Side-chain replacements in a nanobody against ribosome-binding factor A

The target is ribosome-binding factor A from Chloroflexota: MTRRTERINELLRAEISDLLQRDLKDPRISGLVSITEVDVSPDLRKAKVFVSVLGEEAEQESTMEAFTAAARYLRQQLTKRLTLRRTPELTFLRDDSLERGAHILALLDQAETNETDETNETDETDETDEPA

The starting nanobody, numbered sequentially rather than by an antibody scheme: QVQLVESGGGSVQAGGSLRLSCAASGVTSGIRAMGWFRQAPGKQREFVAAIAIRSGSTYYADSVKGRFTITRDNAKNTMYLQMDSLKPEDTAVYYCNAVEVRGNPFAYDYWGQGTQVTVSS

In silico complex, binder last:
């Protein structure tokens, strides 16, 4: 039981990320968003949730307002998913220190993939396939 | 559900070269970019390089431009970092990173455990 807090931090990062993707539909959320880090207190009462937002300053502010407004809802949803002794209160903080080069490339690559998805499904089994 | 395994770290004299590898496994279809970060003792983790999965477009930190080259082998889901003209200031633990795009506007980062690079003068 040497690094319980680190395991809980990673569990929370994964679960919050999944909840945001699935459940949070707020028009104030824009840009490309990721949860970069979670820092839970040892007594599990509070957690800092660090957020990277790729976008203009207004998009970043609007997104952080949406997360702050949703904090109580997200905590309630985490309680349903997790078997922790208690579910921490969430404070969302902007993480401006993360270099966003990989996220920029990922966004551009996603757009290109959406235009060319059909060509990637061609494989070596073309006995019954129609000619190109 | 992506796992990243780095290899190729080690010790080299200044001016030397090393090649890092990062193999990705698991459900990789959502990965749109991969990259490298590094962390020297007492410093924050810093970006080194990234590559887009399909286009192959690259982006480098200013401190490594012209010395480091990121490439990817599409067939093996493996990314490489060729590090030439190494300097003592390149000494760090190097981490592989993969960026999964999940339902807009969300992304998720996967990290490897790191590989040590030591450059002695």
């Amino acid at each position: 039981m040497t690094r319980r807090t680190e395991r809980i931090n990673e569990l929370l990062r994964a679960e919050i990320s999944d909840l945001l993707q699935r459940d949070l539909k707020d028009p104030r959320i824009s840009g490309l968003v990721s949860i970069t880090e979670v820092d839970v207190s040892p007594d599990l009462r509070k957690a800092k949730v660090f957020v990277s937002v790729l976008g203009e300053e207004a998009e970043q502010e609007s997104t952080m307002e949406a997360f702050t407004a949703a904090a109580r809802y997200l905590r309630q949803q985490l309680t349903k998913r997790l078997t922790l002794r208690r579910t921490p209160e969430l404070t969302f903080l902007r993480d401006d220190s993360l270099e966003r080069g990989a996220h920029i490339l990922a966004l551009l690559d996603q757009a290109e993939t959406n235009e060319t998805d059909e060509t990637n499904e061609t494989d070596e089994t073309d006995e019954t396939d129609e000619p190109a | 559900q992506v796992q990243l395994v780095e290899s190729g770290g080690g010790s080299v004299q200044a001016g030397g070269s090393l090649r890092l590898s990062c193999a990705a496994s698991g459900v990789t279809s959502g990965i749109r970019a991969m990259g490298w970060f590094r962390q020297a003792p007492g410093k924050q983790r810093e970006f080194v390089a990234a590559i887009a999965i399909r286009s192959g477009s690259t982006y480098y930190a200013d401190s490594v431009k012209g010395r480091f080259t990121i490439t990817r082998d599409n067939a093996k889901n493996t990314m490489y970092l060729q590090m030439d003209s190494l300097k003592p200031e390149d000494t760090a633990v190097y981490y592989c990173n993969a960026v999964e795009v999940r339902g807009n506007p969300f992304a998720y980062d996967y990290w490897g455990q790191g590989t040590q690079v030591t450059v002695s003068s």

All structures and outcomes here are computed predictions, and none has been checked by experiment.

Step 1. R32Y/D109Q replaces two charged binder residues. In CDR1, R32 lies against target A106 and D109 and hydrogen-bonds to Q110. The binder's own D109, in CDR3, hydrogen-bonds to target H103 and, through its backbone, to R13. By the model, the variant is far less likely to bind than the start, which remains the running best. No reliable pose emerges. Disrupted polar contacts could be responsible, but the two replacements cannot be judged separately.

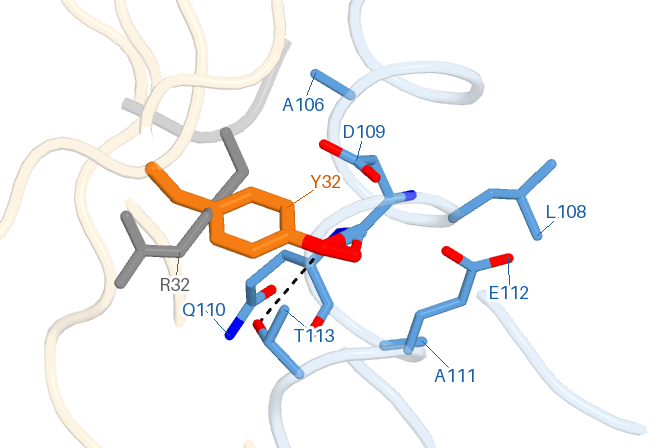
R32Y near target A106, D109 and Q110, with the old side chain gray, the new one orange and target residues blue. Only one of the repeated predictions is pictured each time, with dashes for its possible hydrogen bonds; the discussion ignores those that don't recur across predictions.

Step 2. F106Y/Y108K changes two CDR3 aromatics. F106 sits among target L20, Q21, I29, V33 and F67, while Y108 rests on R13, A14 and S17 and hydrogen-bonds to E10 and R13. Binding becomes far less likely in the model, which cannot place the nanobody with confidence. A hydroxyl may be unwelcome in the mostly nonpolar site, and lysine may be repelled by target R13.

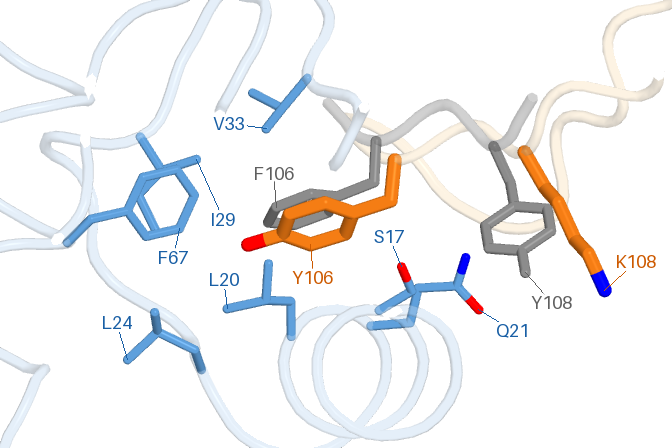
F106Y/Y108K with target S17, L20, Q21, V33 and F67.

Step 3. A52W/R54S alters CDR2, where A52 touches target D109 and R54 contacts and hydrogen-bonds to both D109 and T113. The model rates this pair far less likely to bind and gives no dependable pose. Tryptophan may be too large to fit beside the target helix, and serine too short to reach as arginine does.

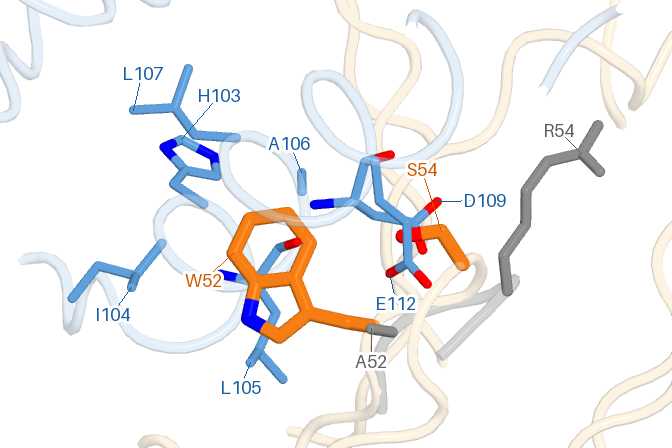
A52W/R54S laid onto the earlier design's pose, near target L105, D109 and E112.

Step 4. R32S/F106P replaces the CDR1 arginine that meets target A106, D109 and Q110, and the CDR3 ring beside target L20 and V33. Predicted binding is again far less likely, with no trustworthy arrangement of the chains. Both replacements shrink the available contact surface, and proline might also distort the stretch of CDR3 that pairs with the target backbone.

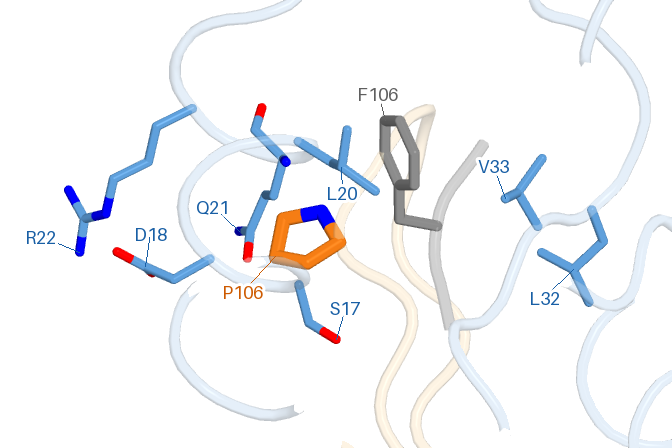
F106P laid onto the earlier design's pose, with target L20, Q21 and V33.

Step 5. R32N/P105T changes the same arginine along with CDR3 P105, which touches target I29 and shares a backbone hydrogen bond with V33. This design is more likely to bind, by the model, and becomes the running best, so both replacements carry forward. N32 still touches target A106 and D109, and hydrogen-bonds to D109 instead of Q110. T105 leaves target I29 but keeps the V33 bond. Target D109 also gains a salt bridge with binder R54 and a backbone bond from I53, while losing its contact with A52 and its bond to S55. Binder Y108 loses its bond to target E10. A better polar network around target D109 is a plausible explanation, although either replacement could supply the gain.

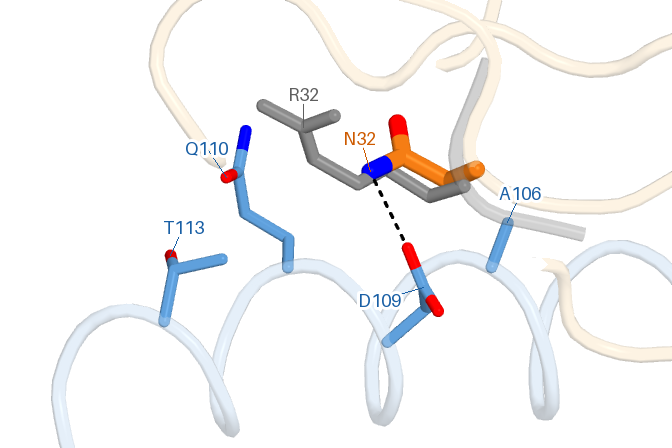
R32N beside target A106, D109, Q110 and T113.

Step 6. S55L enlarges a CDR2 serine that only grazes target D109 and E112. The model finds it less likely to bind than the running best. L55 settles against target E112 and the nanobody shifts: binder A33 and F37 reach target I104, but N32 separates from target A106 and D109. Leucine cannot hydrogen-bond to these acidic side chains, and the new packing apparently fails to repay the loss at N32.

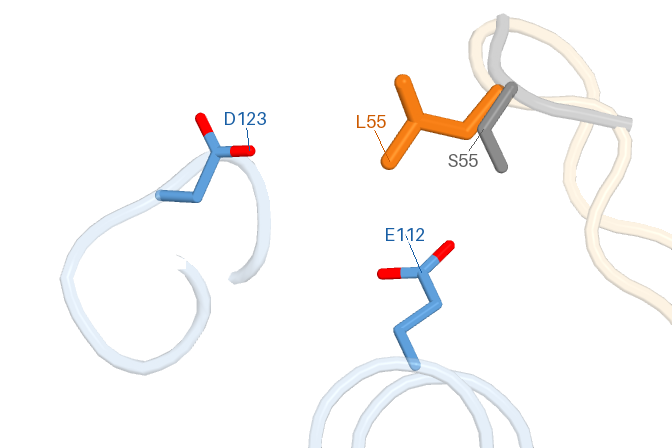
S55L near target E112 and D123, with the old binder laid onto the new pose.

Step 7. N32P/A107Q replaces the asparagine bonded to target D109 and a small CDR3 residue. A107 fits against target L32 and H103, with backbone hydrogen bonds to V33 and S34. The result is far less likely to bind, by the model, and its pose is uncertain. Proline cannot reproduce the asparagine's hydrogen bond, and glutamine may crowd the closely paired backbones.

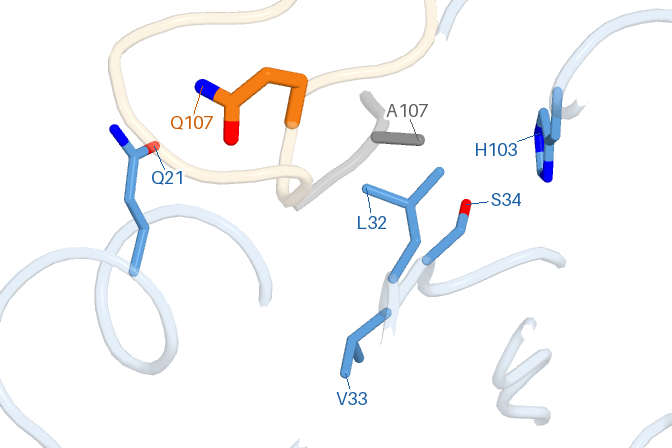
A107Q laid onto the earlier design's pose, among target L32, V33, S34 and H103.

Step 8. A33L adds bulk in CDR1, where alanine meets target L105 and A106. On its own, this makes binding far less likely in the model. L33 touches target A102 and L105, and its neighbour N32 loses its hold on target A106 and D109. New contacts from binder F37, A52 and S55 do not compensate. The small methyl group probably lets CDR1 approach the helix in a way leucine prevents.

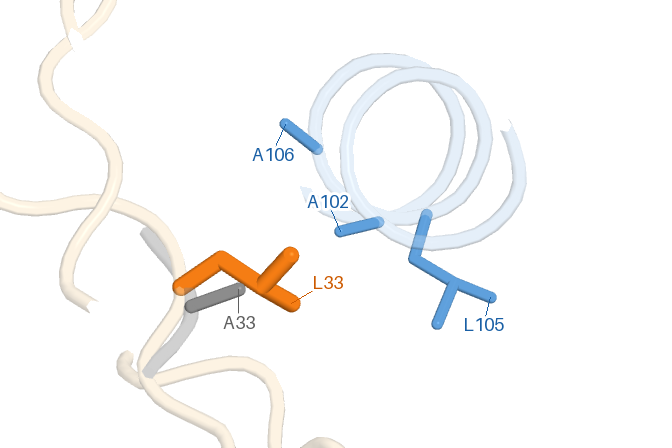
A33L facing target A102, L105 and A106.

Step 9. Y108L exchanges the CDR3 ring lying across target R13, A14 and S17 for a branched aliphatic chain. The prediction is a design less likely to bind. L108 merely brushes S17, and elsewhere binder R54 loses its salt bridge and Y59 its hydrogen bond to target E99. Hydrophobicity alone seems insufficient: covering this helix surface probably takes the reach and flat face of a ring.

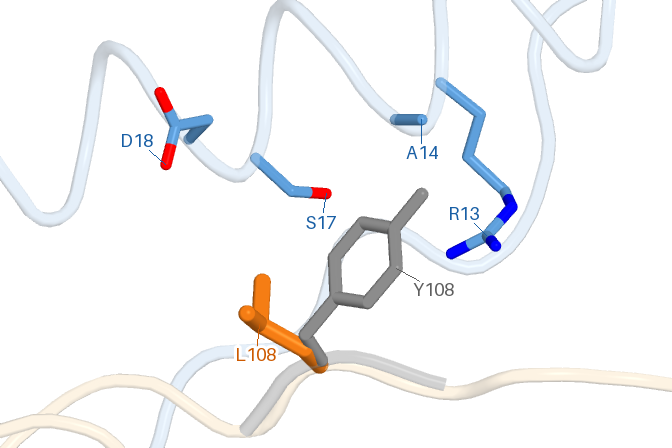
Y108L with target R13, A14, S17 and D18.

Step 10. Y59D puts an acid in CDR2, in place of a tyrosine that hydrogen-bonds to target E99 and lies over G101. By the model, binding is less likely. The nanobody adopts a different pose, in which D59 hydrogen-bonds to target H103. Aspartate would cover the glycine poorly and could repel E99, which may explain the move. A new hydrogen bond means little until the rest of the interface has been checked.

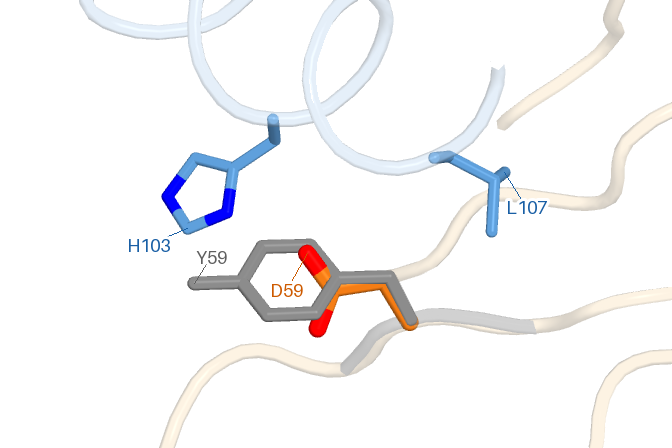
Y59D near target H103 and L107, with the old binder laid onto the new pose.

Step 11. A107S/Y108D makes adjacent CDR3 residues more polar: the alanine against target L32 and H103, and the tyrosine on target R13, A14 and S17. The model judges the variant far less likely to bind and settles on no clear pose. Aspartate might seem a natural partner for R13, but any attraction may be outweighed by losing the ring or burying the serine hydroxyl.

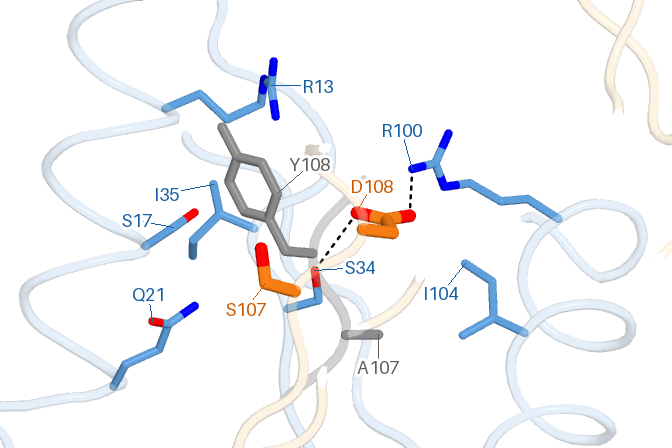
A107S/Y108D with target R13, S17, Q21 and S34.

Step 12. F106N substitutes a small amide for the CDR3 phenylalanine, which in the running best contacts target S17, L20, V33, S34 and I35. This variant is predicted to be far less likely to bind, and it cannot be positioned reliably. Unlike steps 2 and 4, this one isolates position 106, and it suggests that a large nonpolar side chain here anchors the loop.

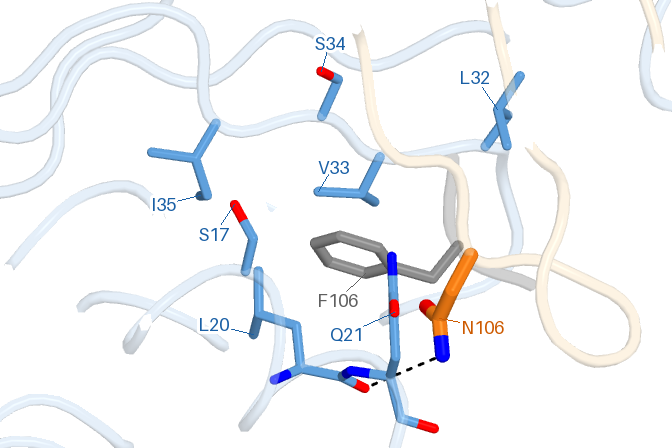
F106N among target S17, L20, V33, S34 and I35.

Step 13. R102F/Y108S adds one ring to CDR3 and removes another. R102 touches and hydrogen-bonds to target Q21, and Y108 covers target R13, A14 and S17. Binding is far less likely, according to the model. In a different pose, F102 lies against Q21 and S108 hydrogen-bonds to that same residue. Giving up the tyrosine's packing probably contributes, as in step 9, but the share due to R102F is unknown.

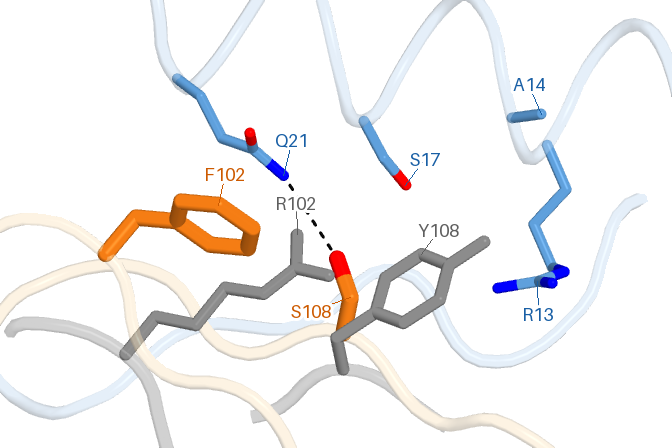
R102F/Y108S beside target R13, A14, S17 and Q21.

Step 14. A33P/T58D changes the CDR1 alanine on target L105 and A106, and a CDR2 threonine in glancing contact with L105. The pair comes out less likely to bind in the model. P33 keeps only L105, and D58 finds no stable partner. The pose shifts, creating some contacts but pulling binder N32 out of its packing with target A106 and D109, and binder F47 off target E99. The resemblance to step 8 points to position 33, though the added charge may also matter.

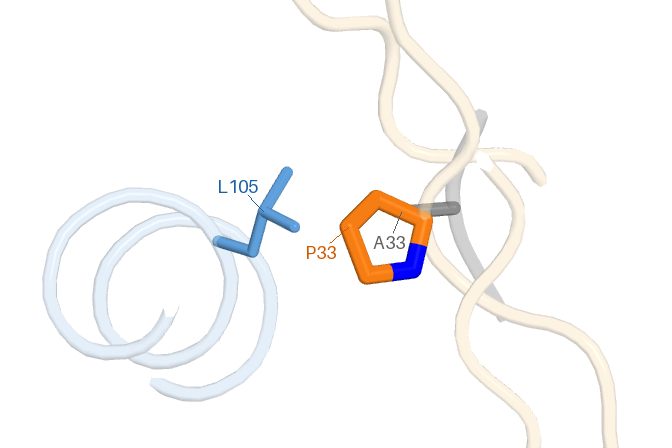
A33P next to target L105, with the old binder laid onto the new pose.

Step 15. V101I adds one carbon to a CDR3 valine that contacts target A106, L107 and Q110 and makes a backbone hydrogen bond to Q110. The model makes this design more likely to bind, and it becomes the running best. I101 retains those packing partners and also reaches target L32, although the Q110 bond and the bond from binder I53 to target D109 no longer appear. Isoleucine probably fills a small nonpolar gap between the target's helix and strand while preserving valine's branched shape.

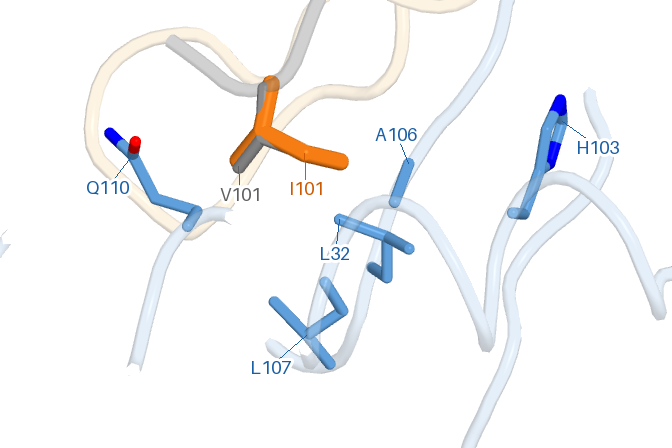
V101I among target L32, A106, L107 and Q110.

Step 16. A52L enlarges a CDR2 alanine that now only skims target L105 and D109. By the model, the variant is far less likely to bind, and the running best stands. L52 meets target L108, D109 and E112, but the nanobody shifts, so binder N32 and A33 lose target A106, and binder A50 loses target A102. The extra bulk seems to lever neighbouring residues off the helix, which would also fit the tryptophan in step 3.

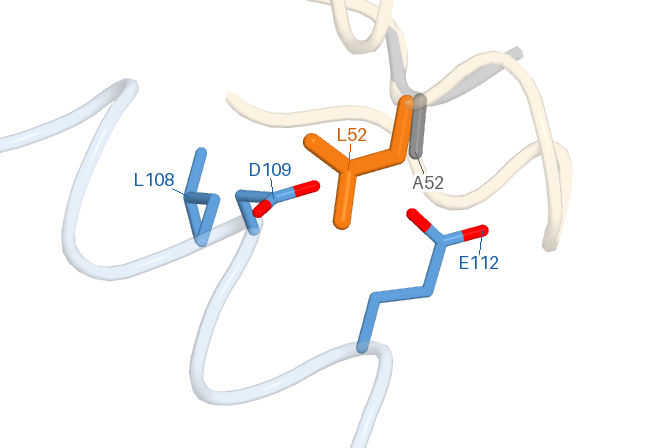
A52L near target L108, D109 and E112, with the old binder laid onto the new pose.

The best design overall carries R32N/V101I/P105T. It has a confidently predicted interface and is far more likely to bind than the start, by the model.

Its sequence: QVQLVESGGGSVQAGGSLRLSCAASGVTSGINAMGWFRQAPGKQREFVAAIAIRSGSTYYADSVKGRFTITRDNAKNTMYLQMDSLKPEDTAVYYCNAVEIRGNTFAYDYWGQGTQVTVSS

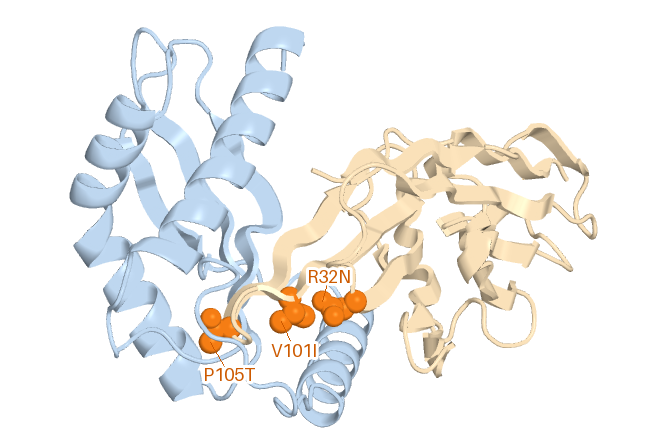
The whole final complex, with the target pale blue, the binder pale orange and the side chains that differ from the start as orange spheres.

Against this target, the predictions favor a CDR3 whose backbone pairs with target V33 through binder positions 105 and 107, with threonine and alanine there in the best design. Alongside them, they favor phenylalanine at 106 for the patch around target L20 and V33, and tyrosine at 108 over target R13, A14 and S17. Isoleucine at 101 spans target L32 and L107. Binder D109 adds hydrogen bonds to target R13, S34 and H103, although no step tests it alone.

Along the target helix from G101 to T113, the predictions favor a close fit with polar contacts around it. That means alanine at binder positions 33 and 52, a small serine at 55, and tyrosine at 59 reaching target E99. Binder N32 and R54 hydrogen-bond to target D109, though the evidence for each comes only from paired replacements. The changes to avoid are removing the rings at binder 59, 106 or 108 and adding bulk at 33, 52 or 55. In these models, a larger side chain helps where it reaches a new partner without moving the nanobody off the contacts it already has.